Nanobody design against a DUF433 domain-containing protein from Chloroflexota bacterium

Target sequence: MVATAVHEHRYVHEVPGVNGGYPVVRGTRTPVRSIVEIFRQLDDFDRTAAYFSHLSPEQVRDALEYYIVHPERVDEDQRLNQAAWRRLTGR

Starting nanobody, numbered sequentially along the chain: EVQLQASGGGLVQAGGSLRLSCAASGSDIPYYNMAWYRQSPGKERELVAKSVLGELTYADSVKGRFTISNDAAKNTVDLQMNSLKPEDTAVYYCNARDLFTSSTENSEGNVWGQGTQVTVSS

The two are predicted to dock like this:
């Protein structure tokens, strides 16, 4: 009974086939990457939480805290997403 | 509660460089948006540089000359100031704002270090 549902007790998890397996908010397809990007733009927690109207503020907070602890996974997702965007736009 | 101590100010000739350092204690800087502000006599305090989850922003007047950097291992936030001009003369303040504190709701989440004087002679 060691690791049953550890991910079920957190608002962030990784699911094969969702966001390339990179972190998303549980029960959604919202990447932690997206929450981090919007927070960087707004520099305000309440405005960021309001931007993601389908999420509770607690889900947004948990995603940001996840990033503080696991920056490498989220940064990799950002690098890959930026590279994909540049290929689609010819940049 | 985080406490900030700024250092590295001084007198320097135009074209010179200084490195300011802000040491944080009581909390780890990754949980804060870190910034440097400055205030000249008779003017309002203005943002110089900030770091928000690693995204860096600079005032237009210092862009290309100043670099903000965080060092989580040392728990410091530095401001490297190159190509200094007399108009950069000011008291420089470091600032920490808790990531989860609303900018409109909780001024208690804003912590300021003591200022350090930078004087650039012509």
């Amino acid at each position: 009974m060691v690791a049953t549902a550890v991910h079920e007790h957190r608002y962030v998890h990784e699911v094969p086939g969702v966001n390339g397996g990179y972190p998303v908010v549980r029960g959604t397809r919202t990447p932690v990457r997206s929450i981090v990007e919007i927070f960087r733009q707004l520099d305000d927690f309440d405005r960021t939480a309001a931007y993601f109207s389908h999420l509770s503020p607690e889900q947004v907070r948990d995603a940001l805290e996840y990033y503080i602890v696991h920056p490498e996974r989220v940064d990799e997702d950002q690098r890959l997403n930026q590279a994909a965007w540049r290929r689609l736009t010819g940049r | 509660e985080v406490q900030l101590q700024a250092s590295g100010g001084g007198l320097v000739q135009a074209g010179g460089s200084l490195r300011l350092s802000c040491a944080a204690s009581g909390s780890d800087i990754p949980y804060y948006n870190m910034a440097w502000y400055r205030q000249s006599p008779g003017k309002e305090r203005e943002l110089v540089a900030k770091s928000v989850l690693g995204e860096l922003t600079y005032a237009d007047s210092v862009k290309g000359r100043f670099t903000i950097s965080n060092d989580a291992a040392k728990n410091t936030v530095d401001l490297q100031m190159n190509s200094l001009k007399p108009e950069d003369t000011a008291v420089y303040y470091c600032n920490a704002r808790d990531l989860f504190t609303s900018s409109t709701e909780n001024s208690e989440g804003n912590v300021w270090g003591q200022g350090t004087q930078v004087t650039v002679s012509s």

Every structure and binding outcome here comes from a computed prediction, and none has been measured.

Step 1. With p.Pro30Val + p.Lys50Ser, the binder is expected to bind less tightly than the starting design, which remains the running best. In CDR1, Val30 rests against target Ile68, which the proline only grazed. In CDR2, Ser50 is short and uncharged, and the lysine's salt bridge to target Asp43 disappears. That loss may contribute, but the two swaps cannot be judged separately.

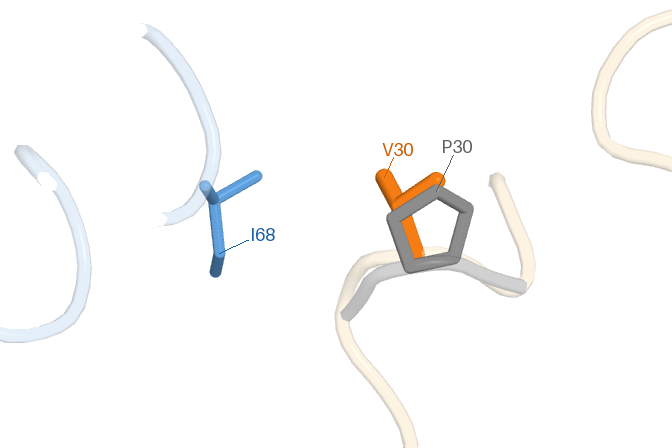
Binder p.Pro30Val beside target Ile68, with the old side chain in gray, the new one in orange and target residues in blue. Throughout, dashed lines are the polar contacts of just the one model drawn; the text follows the consensus of the predictions, so the two can differ.

Step 2. The p.Glu55Ser + p.Leu99Ile variant's predicted affinity for the target increases. Ser55 in CDR2 lies against target Arg40, as the glutamate did. Ile99 in CDR3 keeps the leucine's hydrophobic contact with target Phe39 but gives up target Ile68, while binder Asn33 gains a contact with Phe39. A better fit around that aromatic ring is one possible explanation. Both swaps enter the running best.

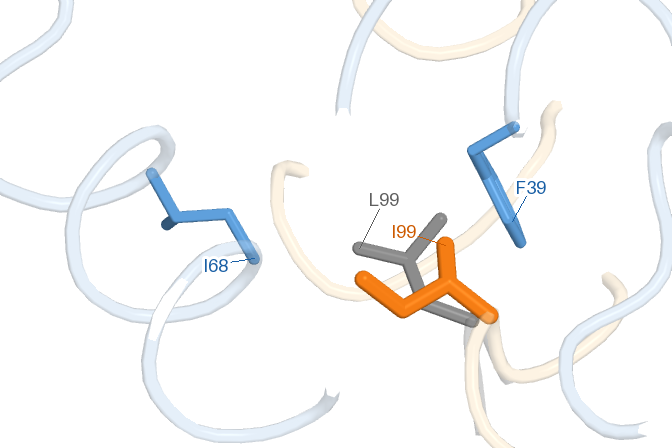
Binder p.Leu99Ile with target Phe39 and Ile68.

Step 3. The pair p.Ser55Ala + p.Thr104Gly is probably a neutral change for predicted binding. Ala55 still sits against target Arg40, which suggests that the serine hydroxyl is dispensable. Binder position 104 in CDR3 makes no lasting contact as either threonine or glycine. Neither swap is kept.

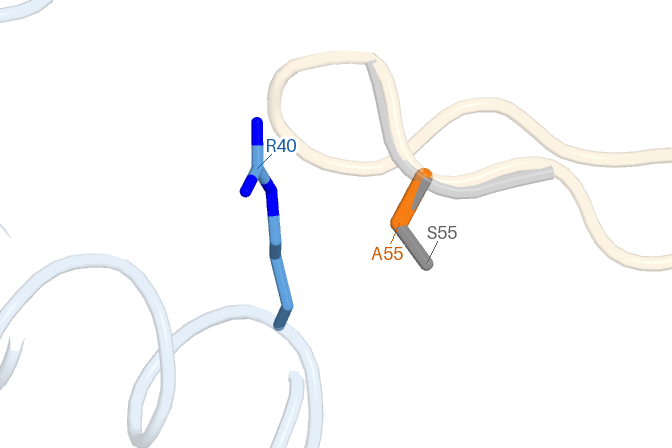
Binder p.Ser55Ala next to target Arg40.

Step 4. The combination p.Pro30Ser + p.Asn33Thr is predicted to be favorable for binding the target. Ser30 only brushes target Ile68, like the proline before it. Thr33, also in CDR1, keeps the hydrogen bond to target Asp43 and drops the asparagine's contact with target Phe39. A compact hydroxyl donor may suit this spot, although the contacts alone do not explain the gain. Both swaps are carried forward.

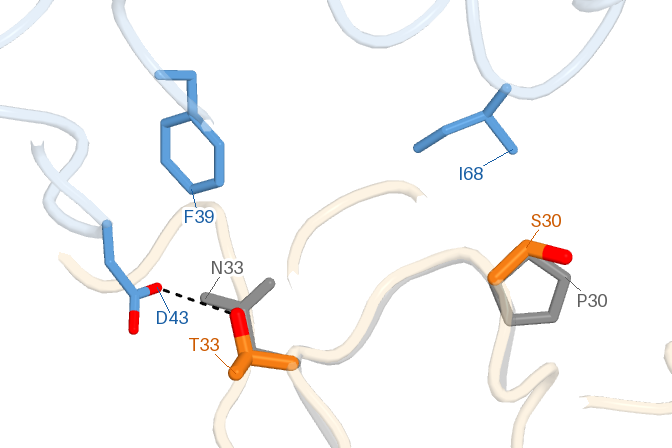
Binder p.Asn33Thr and p.Pro30Ser with target Phe39, Asp43 and Ile68.

Step 5. Predicted affinity for the p.Ser30Asp + p.Val52Ile variant stays about the same. Asp30 remains at the fringe of target Ile68. Ile52 in CDR2 meets the same target residues as the valine (Phe39, Arg40 and Asp43), so its extra carbon finds no new partner. Binder Ser103 picks up a contact with target Asp44, with no evident net benefit. The running best is unchanged.

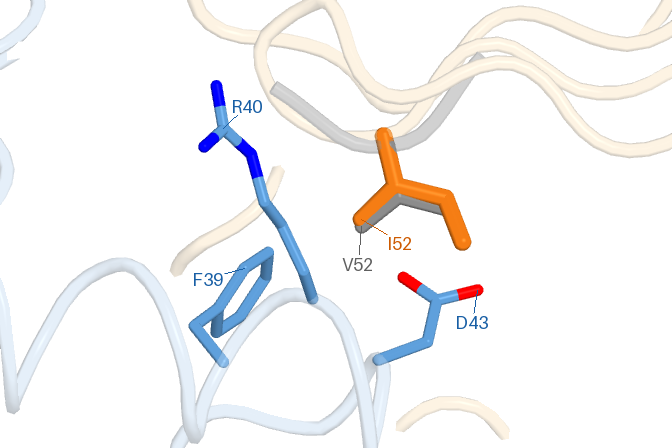
Binder p.Val52Ile among target Phe39, Arg40 and Asp43.

Step 6. The p.Arg97Tyr + p.Ser102Arg variant's computed affinity probably stays level with the running best. Tyr97 in CDR3 loses the arginine's salt bridge and its hydrogen bond to the backbone of target Asp43. Further along the loop, Ser102 hardly reached target Asp46, whereas Arg102 forms a salt bridge with it and leans on target Phe45. One charge pair may be replacing another. The swaps are not retained.

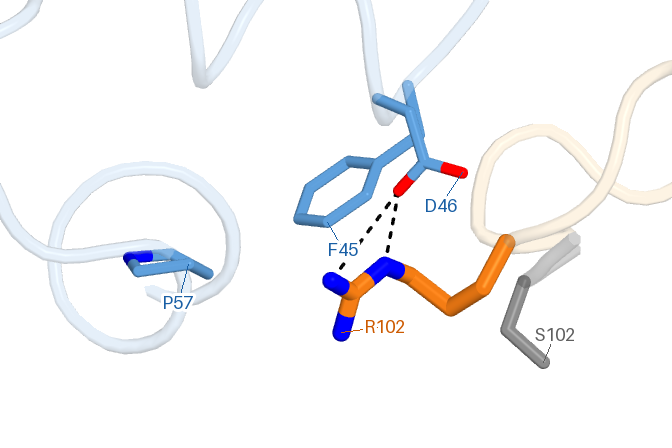
Binder p.Ser102Arg with target Phe45, Asp46 and Pro57.

Step 7. With p.Thr33Asp + p.Ser55Ile, the binder is expected to bind far less tightly. Asp33 replaces a hydrogen bond to target Asp43 with a nearby negative charge, making repulsion a likely cause. The bulkier Ile55 still touches target Arg40, but binder Val52 no longer does, so crowding may add to the cost. Both swaps are discarded.

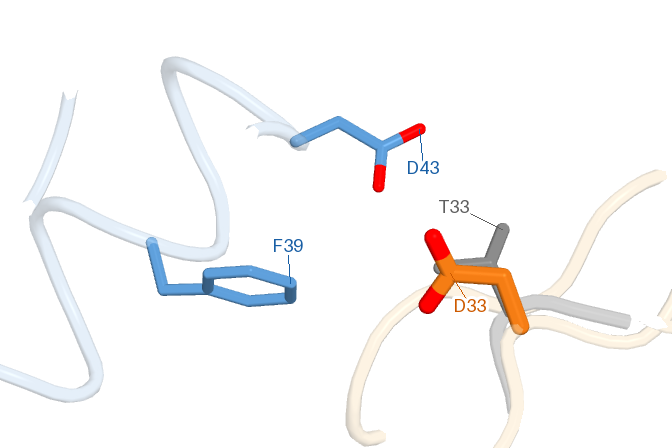
Binder p.Thr33Asp near target Phe39 and Asp43.

Step 8. The p.Tyr31Ser + p.Thr57Ser variant's predicted affinity is roughly maintained. Removing the ring at CDR1 position 31 leaves only a glancing contact with target Ile68, and position 57 in CDR2 has no steady partner before or after. Binder Ser103 gains a backbone hydrogen bond to target Asp44. Either the tyrosine contributes little or its loss is offset. The running best stands.

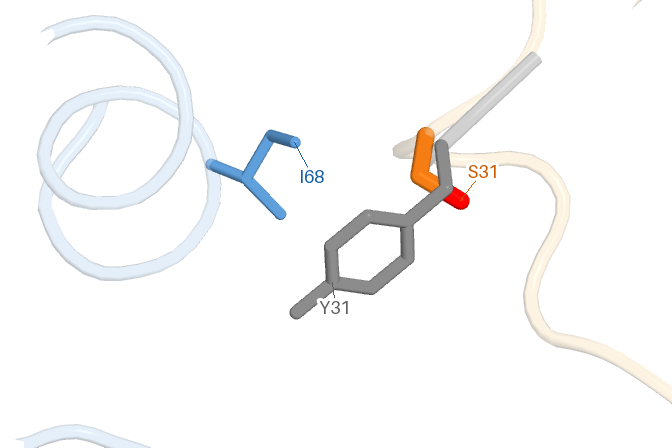
Binder p.Tyr31Ser beside target Ile68.

Step 9. The pair p.Asp28Ser + p.Thr33Asn probably makes a worse binder, according to the prediction. Position 28 in CDR1 has no stable target contact in either form. Asn33 keeps the hydrogen bond to target Asp43 and regains its contact with target Phe39. Together with step 4, this points to threonine as the better fit, though an indirect effect of Ser28 is possible. Thr33 and Asp28 stay.

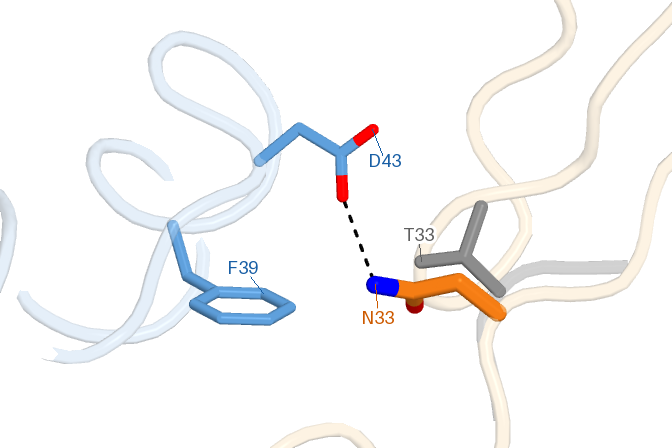
Binder p.Thr33Asn with target Phe39 and Asp43.

Step 10. The combination p.Ile99Pro + p.Ser103Asp is predicted to be strongly unfavorable for binding. Pro99 still touches target Phe39, but proline restricts the backbone and could reshape CDR3. Ser103 had a backbone hydrogen bond to target Asp46, whereas Asp103 holds no steady contact, perhaps because that part of the target is itself acidic. Either swap could be responsible, and neither is kept.

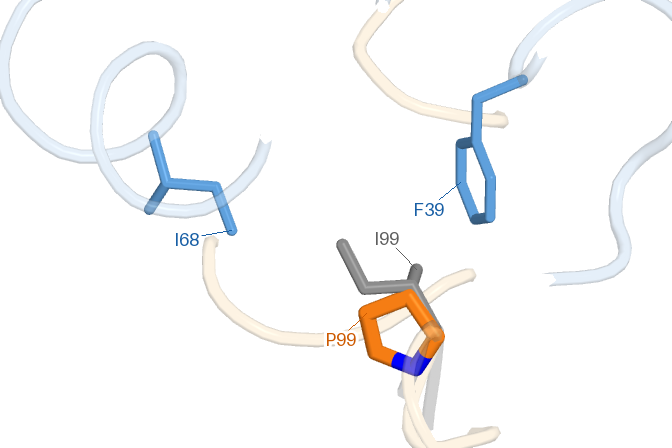
Binder p.Ile99Pro with target Phe39 and Ile68.

Step 11. Predicted affinity for the p.Leu53Asp + p.Ser102Arg variant goes down sharply. The complex cannot be modelled with confidence, so its contacts are unknown. In the running best, Leu53 in CDR2 nestles against target Phe39 and Tyr67 and makes a backbone hydrogen bond to target Arg40. Arg102 appeared in step 6 without a net loss, so the likelier cause is placing a carboxylate against these aromatic rings. The pair is dropped.

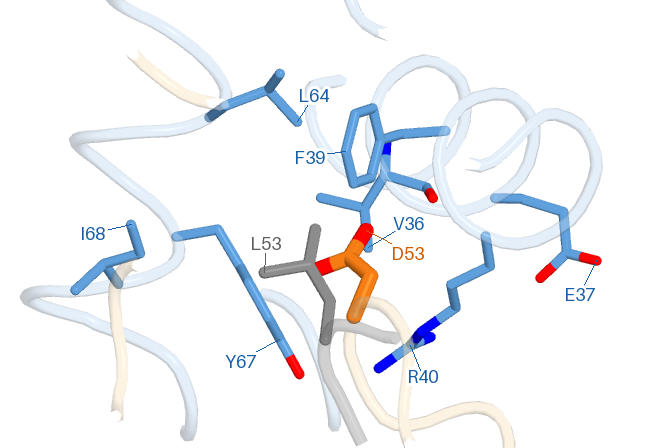
Binder p.Leu53Asp, with the variant laid onto the earlier design's pose, near target Val36, Phe39, Arg40, Tyr67 and Ile68.

Step 12. The p.Thr33Leu + p.Leu53Thr variant's computed affinity probably sinks far below the running best. Leu33 touches target Phe39, but its side chain cannot hydrogen-bond to target Asp43. Thr53 keeps the leucine's contacts and adds hydrogen bonds to target Arg40 and Tyr67. These evidently do not make up for what is lost, which may be the donor at 33, hydrophobic bulk at 53, or both. Neither swap is adopted.

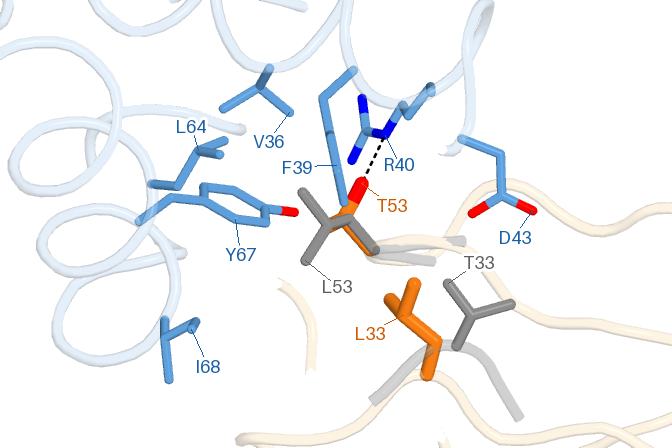
Binder p.Leu53Thr and p.Thr33Leu with target Phe39, Arg40, Asp43 and Tyr67.

Step 13. With p.Thr33His + p.Ile99Phe, the binder is expected to bind much less tightly. His33 keeps the hydrogen bond to target Asp43 and presses against both Asp43 and Phe39. Phe99 spans target Phe39 and Ile68. Binder Val52 meanwhile loses target Arg40 and Asp43, although binder Leu53 gains side-chain contact with Arg40. Two larger rings may crowd Phe39 and displace CDR2. The running best is retained.

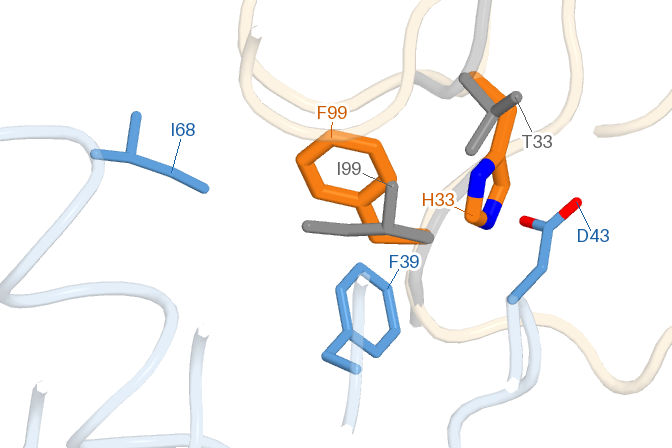
Binder p.Ile99Phe and p.Thr33His around target Phe39, Asp43 and Ile68.

Step 14. The p.Tyr31Leu + p.Ile99Pro variant's predicted affinity decreases greatly. Leu31 reaches target Leu64 as well as Ile68. Pro99 stays on target Phe39 and gains a main-chain hydrogen bond with target Phe45, so the contacts do not explain the drop. Proline at 99 is shared with step 10, making it the main suspect, though it is never tested alone. Both swaps are set aside.

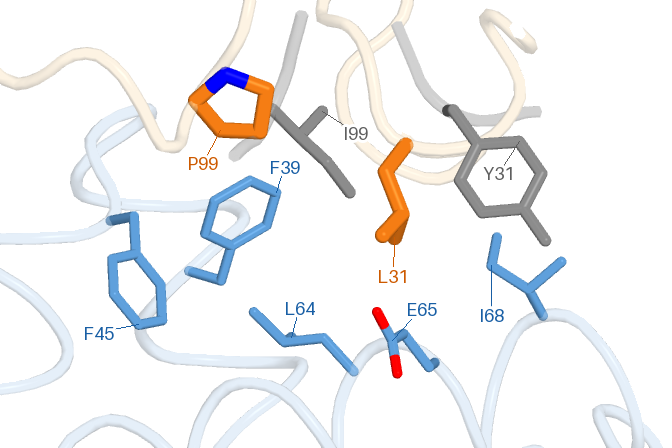
Binder p.Ile99Pro and p.Tyr31Leu with target Phe39, Phe45, Leu64 and Ile68.

Step 15. The pair p.Ser55Gly + p.Ser102Asp is probably neutral for modelled binding. Gly55 retains only slight contact with target Arg40, while binder Leu53 gains target Ile68. Asp102 brings a like charge close to target Asp46 with no apparent net penalty, perhaps because a residue at the edge of the interface has room to adjust. The running best does not change.

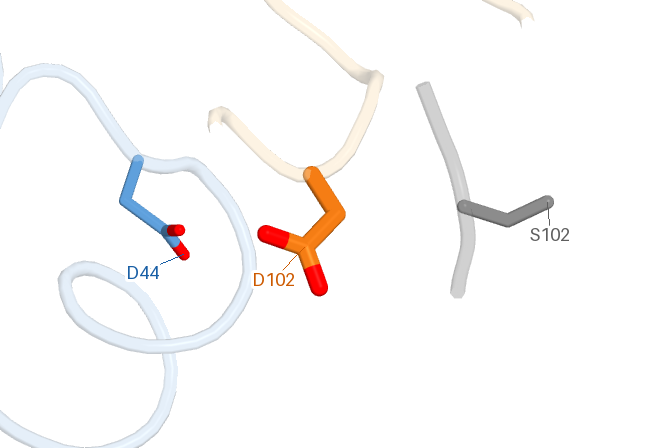
Binder p.Ser102Asp, with the old binder laid onto the new pose, shown with target Asp44.

Step 16. The combination p.Lys50Val + p.Arg97Lys is predicted to have little or no effect on binding. Val50 gives up the salt bridge to target Asp43, while Lys97 reproduces both the arginine's salt bridge and its hydrogen bond to the Asp43 backbone. One positive partner for Asp43 can apparently suffice, so the lost bridge alone may not explain step 1. The swaps are not carried forward.

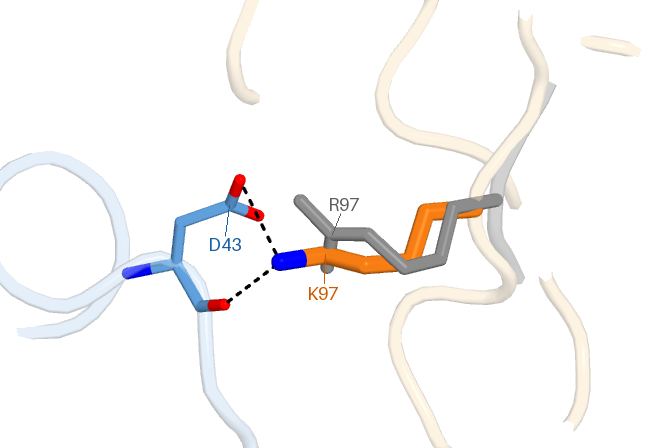
Binder p.Arg97Lys beside target Asp43.

Step 17. Predicted affinity for the p.Arg97Tyr + p.Phe100Val variant goes down. Tyr97 merely skims target Asp43, losing the arginine's polar bonds. Phe100 in CDR3 lay against target Phe45, Arg61, Leu64 and Glu65. The smaller Val100 keeps the last two, loses Phe45 and holds Arg61 through a backbone hydrogen bond, while binder Ile99 gains target Ile68. The missing ring may matter, but Tyr97 also lacks the Arg102 that accompanied it in step 6. Neither swap stays.

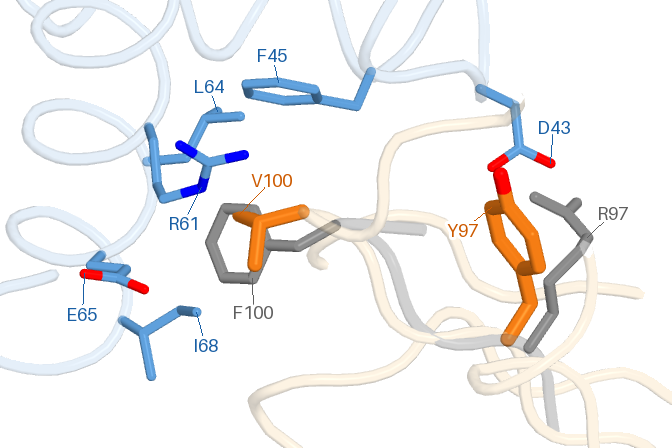
Binder p.Phe100Val and p.Arg97Tyr with target Asp43, Phe45, Arg61, Leu64 and Glu65.

Step 18. The p.Ser30Arg + p.Phe100Trp variant's computed affinity probably stays level with the running best. Arg30 lies along target Ile68 and hydrogen-bonds to its backbone, and binder Leu53 also reaches Ile68. Trp100 meets the same four target residues as the phenylalanine, suggesting that either ring serves. The added contacts bring no clear gain, and the swaps are left out.

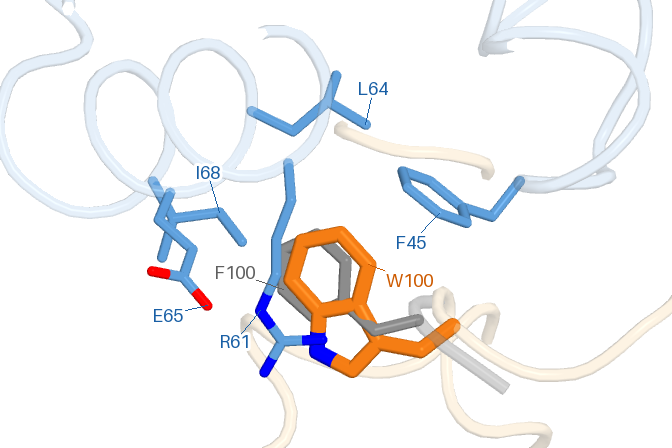
Binder p.Phe100Trp among target Phe45, Arg61, Leu64 and Glu65.

The best design overall comes from step 4 and carries p.Pro30Ser + p.Asn33Thr + p.Glu55Ser + p.Leu99Ile. It is predicted to bind far better than the start, with a confidently modelled interface.

Final sequence: EVQLQASGGGLVQAGGSLRLSCAASGSDISYYTMAWYRQSPGKERELVAKSVLGSLTYADSVKGRFTISNDAAKNTVDLQMNSLKPEDTAVYYCNARDIFTSSTENSEGNVWGQGTQVTVSS

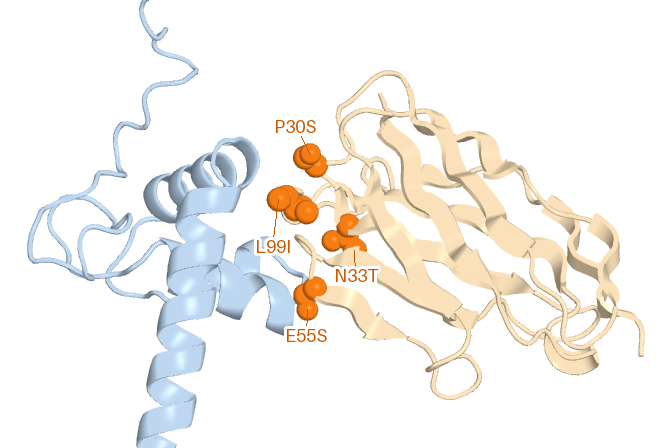
The whole final complex, with the target in pale blue, the binder in pale orange and side chains that differ from the start as orange spheres.

Because every swap comes paired with another, preferences at single positions are inferences. The predictions favor hydrophobic cover for the target's helical face around Phe39 and Tyr67, supplied by valine or isoleucine at binder position 52, leucine at 53 and isoleucine at 99. They also favor an aromatic ring at binder 100, either phenylalanine or tryptophan, against target Phe45, Arg61, Leu64 and Glu65.

For target Asp43, which sits in a loop, they favor a small neutral hydrogen-bond donor at binder 33, best met by threonine, plus at least one positive side chain from binder 50 or 97. Small residues suit binder 55 beside target Arg40. Binder positions 30 and 102 accept either charge, and extra contacts with target Ile68 offer no clear predicted reward.

The predictions argue against an acidic or bulky residue at binder 33, a charged or small polar one at 53, and proline or possibly phenylalanine at 99. Isoleucine at 55 and aspartate at 103 also warrant caution, as each appears only in a variant predicted to bind far worse.